The target is a response regulator receiver domain-containing protein from Tepidamorphaceae, possibly just one domain of it: MFHVVEDDAAVADALVLMLREFDHEVRSYPDAEEFLREARLAGSDTVIVDLALPGMGGGELVRFLETIADPPRVVVISGEPQGELDRHLEGLPKLPVIRKPVDVEDLRRLF

The starting binder is a 113-residue nanobody: EVQLVESGGGVVQPGGSLRLSCVASRIDISDDIMAWYRQTPGNQRDWLATIRDPDAIAYADSVKGRFTVSRDNAKNTVYLQMNSLRPEDTALYYCRDISNDYWGQGTLVTVSS

Folding the sequences together gives this model.
């Protein structure tokens, strides 16, 4: 199952539609807090996280997910400059990063 | 009714320390994801820290290394230890139960000489 954490509804809807075209089960959340409240994670799940979230930031959500006992696969999406991207991901293991705008080939590589 | 009650706020000099408490009533928060936020007048609430258990904690960059979140499930309480306080830490501090979407009323922290 895929979980999409993205506050831009148009981006979230596009990601959901693209993932469903590949026959994936997907749910979206407008911020990290709703994701943490509503998601039921399994270690086989994938969480796609936008770094630019309101409230708890995307980079902090990624760090939080790394600390859980059976962490899901994490994929970062970002429209930020490379310097800001590097700052958000400092100290984390290397993660897949998809730069915005997201296209179908970027998502296909996750399968 | 479910309540989260923050306490421990006050006036402190720069470089000082405070420990905030958030006591929950009419709800057991032992398995809940808990968080701290703060707010200055005219601004949105800023996220500071989140805790699920001792191995699942996250901090905002602005407080990392200075603030420590912890919990005592026997007392149904979450804590925020704030060290090396700065004038920019002056704010109203809120506890939140993320799992059930409850907020406290806030406790005021003023860092001033």
């Amino acid at each position: 199952m895929f979980h999409v954490v993205e506050d831009d509804a148009a981006v979230a809807d596009a990601l959901v539609l693209m993932l469903r075209e590949f026959d994936h089960e997907v749910r979206s959340y407008p911020d990290a807090e709703e994701f943490l409240r509503e998601a039921r994670l399994a270690g086989s799940d994938t969480v796609i996280v936008d770094l630019a979230l309101p409230g708890m930031g995307g980079g902090e959500l990624v760090r939080f997910l790394e600390t859980i006992a059976d962490p899901p696969r994490v994929v970062v999406i970002s429209g930020e400059p490379q310097g800001e991207l590097d700052r958000h991901l400092e100290g984390l293991p290397k993660l897949p990063v998809i730069r915005k705008p997201v296209d179908v080939e970027d998502l296909r590589r996750l399968f | 009714e479910v309540q989260l009650v923050e306490s421990g706020g006050g006036v402190v000099q720069p470089g000082g320390s405070l420990r905030l408490s958030c006591v929950a009533s009419r709800i057991d928060i032992s398995d809940d994801i808990m968080a701290w936020y703060r707010q200055t007048p005219g601004n949105q609430r800023d996220w500071l820290a989140t805790i699920r258990d001792p191995d699942a904690i996250a901090y905002a960059d602005s407080v990392k290394g200075r603030f420590t979140v912890s919990r005592d499930n026997a007392k149904n309480t979450v804590y925020l230890q704030m060290n090396s306080l700065r004038p920019e830490d002056t704010a109203l501090y809120y506890c939140r139960d993320i799992s059930n979407d409850y907020w406290g009323q806030g406790t005021l922290v003023t860092v001033s000489s």

The site on the target combines a hydrophobic patch (Leu36, Met56, Phe64 and Ile68) with the charged Glu33, Arg37, Glu60 and Arg63. The binder's CDR2 lies near the target's Phe64, its CDR3 faces Glu33 and Arg37, and its CDR1 and framework also take part. Numbering is sequential along each chain and follows no antibody scheme.

All structures and binding effects here are computed, and none is measured. Each mutant is built on, and compared with, the best design so far, called the template.

## Y59R and I98F

The binder's Tyr59, in CDR2, grazes the target's Glu60, while Ile98, in CDR3, rests on the target's Glu33. What do Y59R and I98F do to predicted affinity? They lower it sharply, so the starting design remains the template. The mutant cannot be placed reliably on the target, which leaves no contacts to explain the loss.

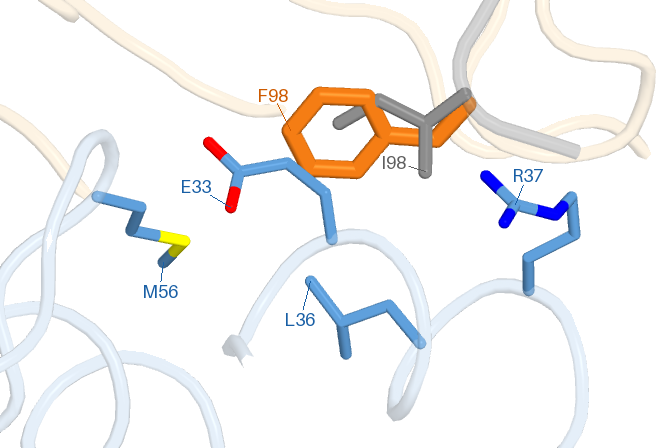
The I98F swap, with the old side chain in gray, the new one in orange, and the target's Glu33, Leu36, Arg37 and Met56 in blue. In every panel, a dashed line is a polar contact in that particular model; the discussion ignores those that don't recur across predictions.

## R52K and N100H

Arg52 in CDR2 lies against the target's Ile68, and Asn100 in CDR3 just reaches the target's Arg37. Do R52K and N100H leave binding unchanged? No, predicted binding goes up, and both swaps join the template. Lys52 now leans on the target's Phe64, while His100 stays peripheral. Lysine's slimmer chain may suit the aromatic ring, but either swap could be responsible.

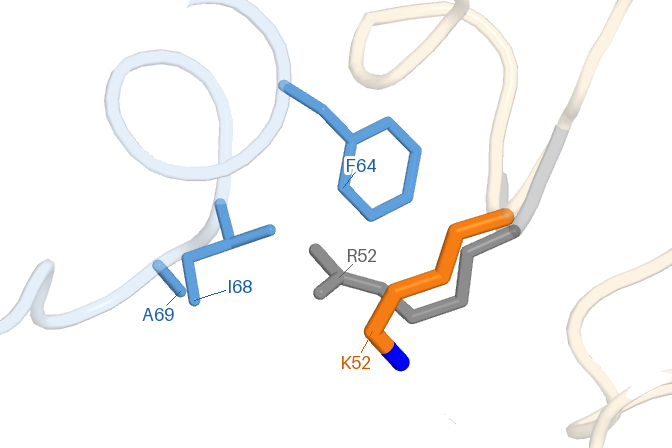
R52K beside the target's Phe64, Ile68 and Ala69.

## I33F and D55E

Ile33 in CDR1 contacts the target's Leu36, and Asp55 in CDR2 skims the target's Thr67. If you don't mind the question, do I33F and D55E reduce the binder's hold? Yes, the predicted hold is reduced, and neither is kept. Phe33 reaches both Leu36 and Phe64 on the target, and Glu55 remains marginal, so the contacts offer no clear cause.

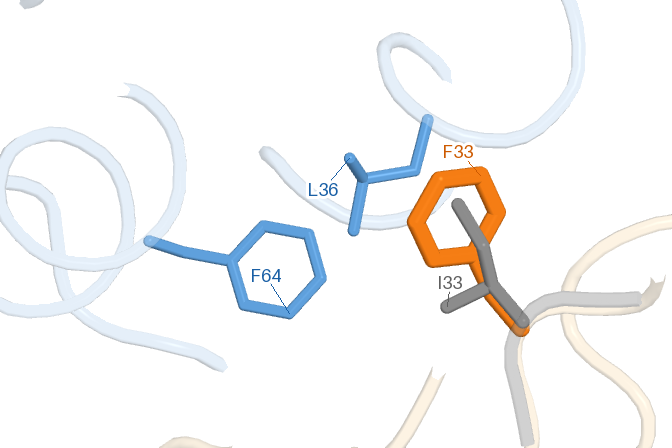
I33F with the target's Leu36 and Phe64.

## I57N and S99R

The binder's Ile57 brushes the target's Phe64 and Thr67, as its Ser99 does the target's Arg37. What do I57N and S99R do to affinity? The computed affinity falls steeply, and the template stands. Both new residues remain on the fringe. The binder's Ile98 gains the target's Leu36, but its Ala56 leaves the target's Phe64. That loss, or a positive charge near Arg37, may be the cost.

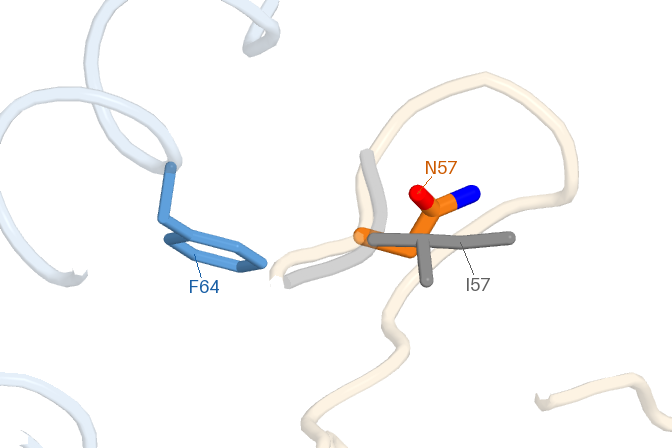
I57N near the target's Phe64.

## I98T

The binder's Ile98 sits against the target's Glu33. Does I98T alone leave binding unchanged? No, predicted binding drops a long way, and isoleucine stays. No dependable arrangement of the complex emerges. Threonine is branched like isoleucine but smaller and polar, which suggests that this position needs a hydrophobic side chain of a particular size.

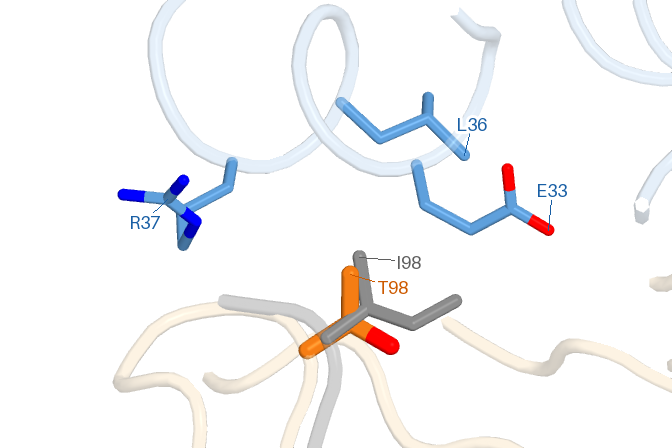
I98T with the target's Glu33, Leu36 and Arg37.

## A56V and R96Y

Ala56 in CDR2 touches the target's Phe64 and Thr67. Arg96 in CDR3 lies on the target's Glu33, close to the like charge of its Arg37. Do A56V and R96Y loosen the hold? No, the modelled hold becomes firmer, and both are carried forward.

Val56 extends its contacts to the target's Ile68, and Tyr96 hydrogen-bonds to Arg37. Fuller hydrophobic packing and relief of charge repulsion are both plausible reasons, though this mutant cannot separate them.

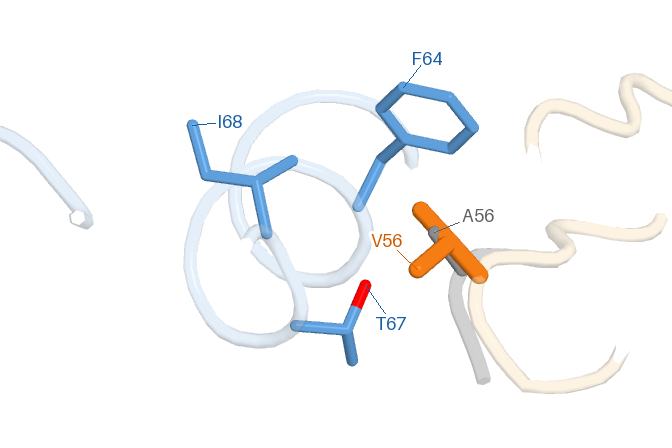
A56V beside the target's Phe64, Thr67 and Ile68.

## I57M and S99E

The binder's Ile57 and Ser99 have only glancing contact with the target's Phe64 and Arg37, respectively. What do I57M and S99E do to predicted affinity? They lower it greatly and are dropped. Met57 still hardly meets Phe64, and Glu99 skims the target's Leu36 and Arg37 without forming a salt bridge. These faint contacts do not explain the fall.

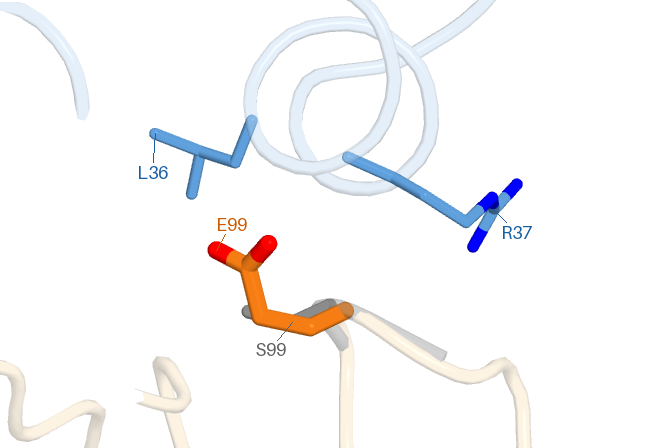
S99E near the target's Leu36 and Arg37.

## T50S and D101M

Thr50 in CDR2 nestles against the target's Met56 and Phe64, while Asp101 in CDR3 forms a salt bridge with the target's Arg37. Is binding the same after T50S and D101M? No, it is predicted to be much weaker, so the template is retained.

Ser50 only grazes Met56, and Met101 touches Arg37 with no charge to pair. The binder's Tyr96 and Ile98 also lose their hydrogen bonds to Arg37, and Ile98 leaves the target's Leu36. The missing methyl group, the missing charge or both may matter.

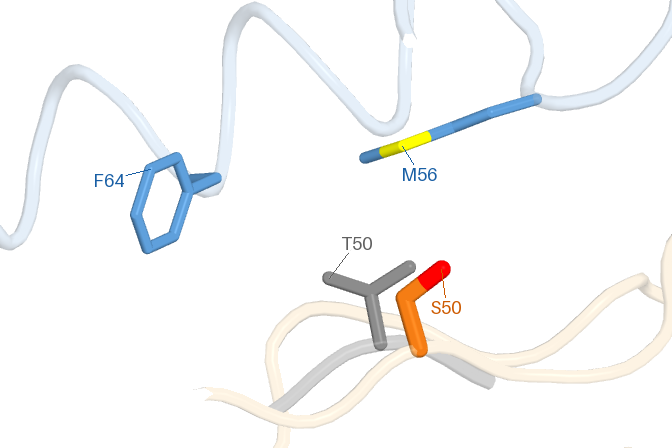
T50S with the target's Met56 and Phe64.

## Y96W and S99E

The target's Arg37 shares a hydrogen bond with the binder's Tyr96 and is just within reach of the binder's Ser99. May I ask whether Y96W and S99E reduce the hold? Yes, the predicted hold is far weaker, and both are set aside. Trp96 rests on the target's Glu33 without that hydrogen bond, and Glu99 stays marginal. The lost bond may contribute, though S99E also appears in an earlier steep decline.

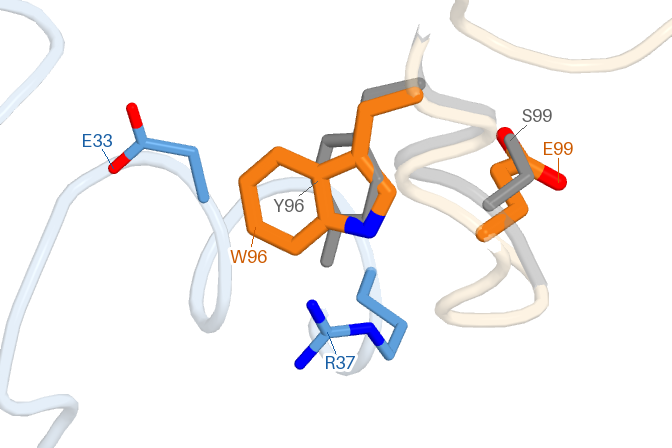
Y96W and S99E with the target's Glu33 and Arg37.

## A58V

Ala58 in CDR2 contacts the target's Phe64. What does A58V do to predicted affinity? It raises it, and Val58 enters the template. Valine keeps Phe64 and also reaches the target's Glu60 and Arg63, although the binder's Ile98 gives up packing against the target's Arg37. The added methyl groups probably fill spare room along the helix, where even charged residues offer nonpolar stems.

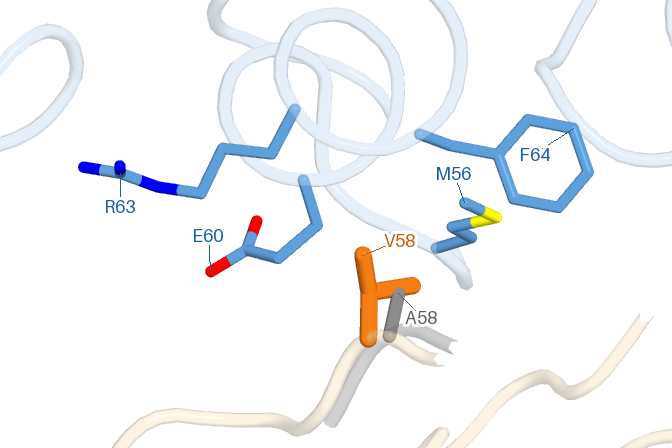
A58V among the target's Met56, Glu60, Arg63 and Phe64.

## I33L

In this template, the binder's Ile33 touches the target's Leu36 and Phe64. Does I33L leave binding unchanged? No, computed binding goes down sharply, and Ile33 stays. Leucine keeps both partners, but the binder's Thr50 loses the target's Met56 and Phe64, and its Val56 loses the target's Ile68. Moving a branch point seems enough to unsettle the neighbouring CDR2.

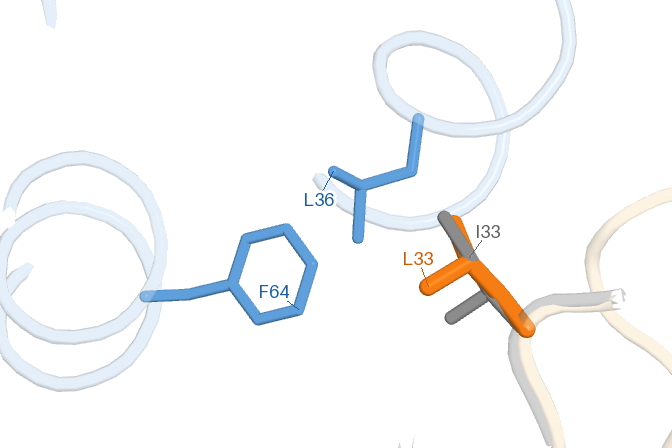
I33L beside the target's Leu36 and Phe64.

## I33V and I98L

The binder's Ile33 spans the target's Leu36 and Phe64. Its Ile98 lies on the target's Glu33 and Leu36, with a backbone hydrogen bond to Arg37. Do I33V and I98L weaken the hold? Yes, the expected hold is reduced, and neither is adopted. Leu98 keeps those contacts and adds packing against Arg37, while the shorter Val33 no longer reaches Leu36. That gap is a possible cause.

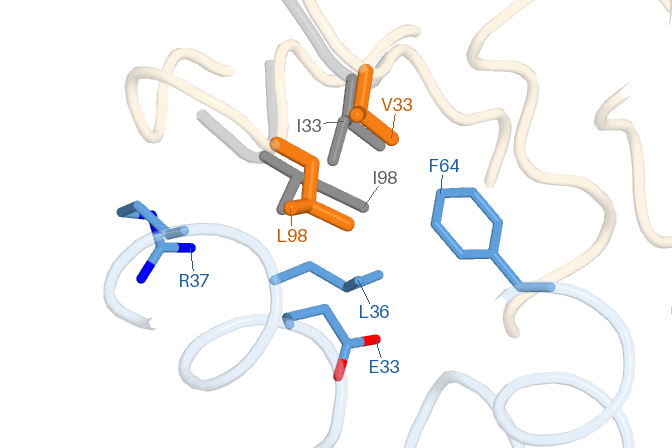
I33V and I98L with the target's Glu33, Leu36, Arg37 and Phe64.

## V56F and Y96M

The binder's Val56 fits against the target's Phe64, Thr67 and Ile68. Its Tyr96 touches the target's Glu33 and hydrogen-bonds to Arg37. What do V56F and Y96M do to modelled affinity? They cut it heavily, leaving the template as it is.

Phe56 merely brushes Phe64 and Thr67, and Met96 scarcely meets Arg37. The binder's Thr50 and Val58 lose contacts too. The ring may be too bulky for its place, and methionine lacks tyrosine's hydroxyl.

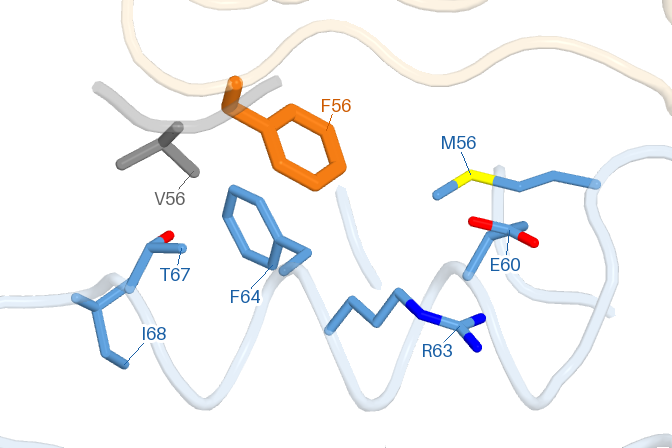
V56F with target residues including Phe64, Thr67 and Ile68.

## K52I

The binder's Lys52 leans on the target's Phe64. Does binding hold steady with K52I? No, predicted binding falls steeply, so lysine remains. Ile52 still meets Phe64, but the binder's Thr50 comes away from the target's Met56 and Phe64, and its Val56 from the target's Ile68. Branching near the backbone may crowd neighbours that a flexible chain accommodates.

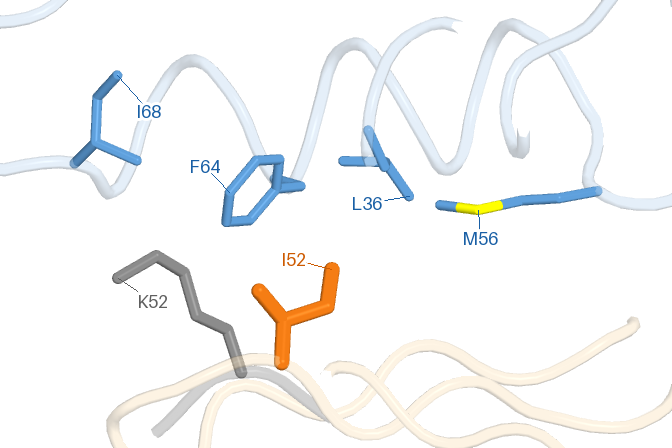
K52I among the target's Leu36, Met56, Phe64 and Ile68.

## V58N and S99G

The binder's Val58 covers the target's Glu60, Arg63 and Phe64, while its Ser99 grazes the target's Arg37. Forgive my asking, but do V58N and S99G reduce the hold? Yes, the predicted hold is greatly reduced, and both are discarded.

Asn58 retains only Phe64, and Gly99 stays peripheral. The binder's Trp47 and Val56 lose the target's Gly55 and Ile68, respectively. A polar amide probably packs less well than valine, and glycine may loosen CDR3.

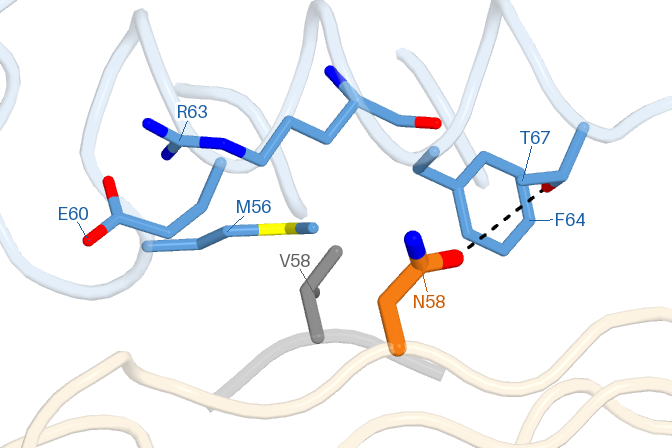
V58N with target residues including Glu60, Arg63 and Phe64.

## D101Y

The binder's Asp101 lies against the target's Arg37 in a salt bridge. What does D101Y do to predicted affinity? It lowers it by a wide margin, and aspartate stays. Tyr101 both touches and hydrogen-bonds to Arg37, but it is neutral, like the methionine tried earlier. The negative charge therefore seems to be what counts.

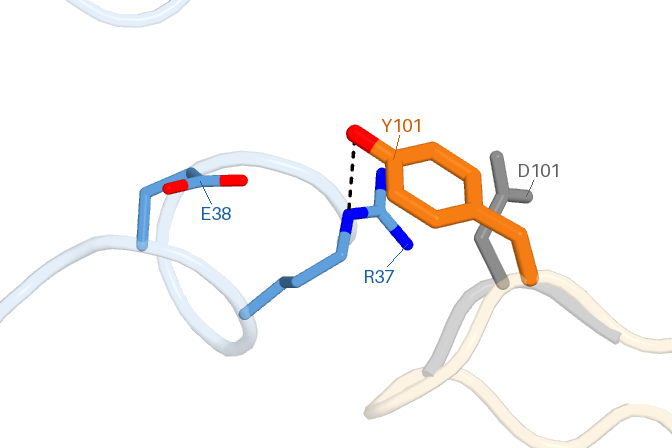
D101Y beside the target's Arg37 and Glu38.

## V56Q and I98L

The binder's Val56 contacts the target's Phe64, Thr67 and Ile68, and its Ile98 engages the target's Glu33, Leu36 and Arg37. Do V56Q and I98L leave binding unchanged? No, computed binding goes down, and the template stands.

Gln56 touches Thr67 and hydrogen-bonds to its backbone but gives up Phe64 and Ile68, while Leu98 again adds packing against Arg37. The binder's Ile33 and Thr50 lose the target's Leu36 and Met56, respectively. The new bond may not repay the lost hydrophobic contact, though leucine's share is unknown.

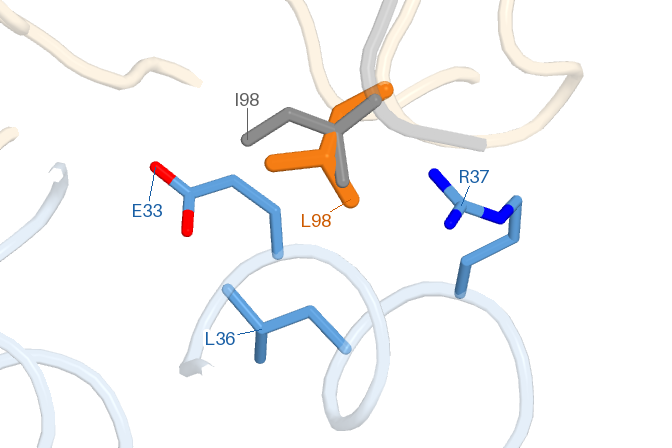
I98L with the target's Glu33, Leu36 and Arg37.

## What the target wants

The best design carries R52K, N100H, A56V, R96Y and A58V. Its interface is modelled with confidence, and it is predicted to bind far better than the start.

Its sequence is: EVQLVESGGGVVQPGGSLRLSCVASRIDISDDIMAWYRQTPGNQRDWLATIKDPDVIVYADSVKGRFTVSRDNAKNTVYLQMNSLRPEDTALYYCYDISHDYWGQGTLVTVSS

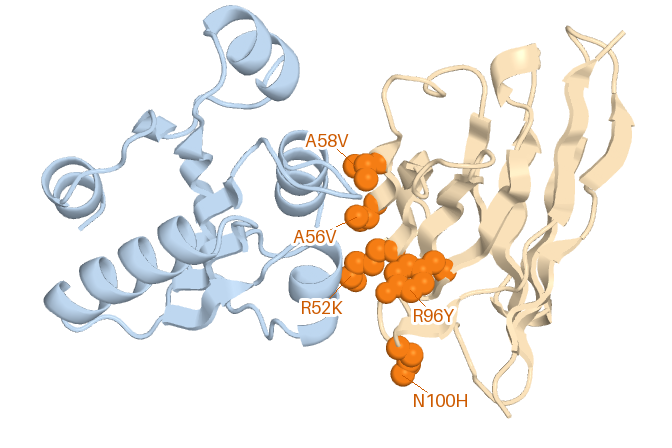
The whole final complex, with the target in pale blue, the binder in pale orange, and side chains that differ from the start as orange spheres.

Around the target's Phe64, the predictions favor compact, branched side chains on the binder: Ile33, Thr50, Val56 and Val58, alongside a flexible Lys52. From the framework, Trp47 covers the target's Gly55, Met56 and Glu60, and Tyr37 hydrogen-bonds to the target's Glu33, though neither framework residue is varied here.

Around the target's Arg37, they favor a CDR3 with a neutral hydrogen-bonding residue at 96, isoleucine at 98 and a negative charge at 101.

Single swaps argue against leucine at binder position 33, isoleucine at 52, threonine at 98 and tyrosine at 101. Paired swaps warn, less directly, against large or polar residues at 56, a polar one at 58, and treating the peripheral 57 and 99 as free to change. Overall, the predictions favor a side chain that fills its own space while leaving its neighbours seated on the target.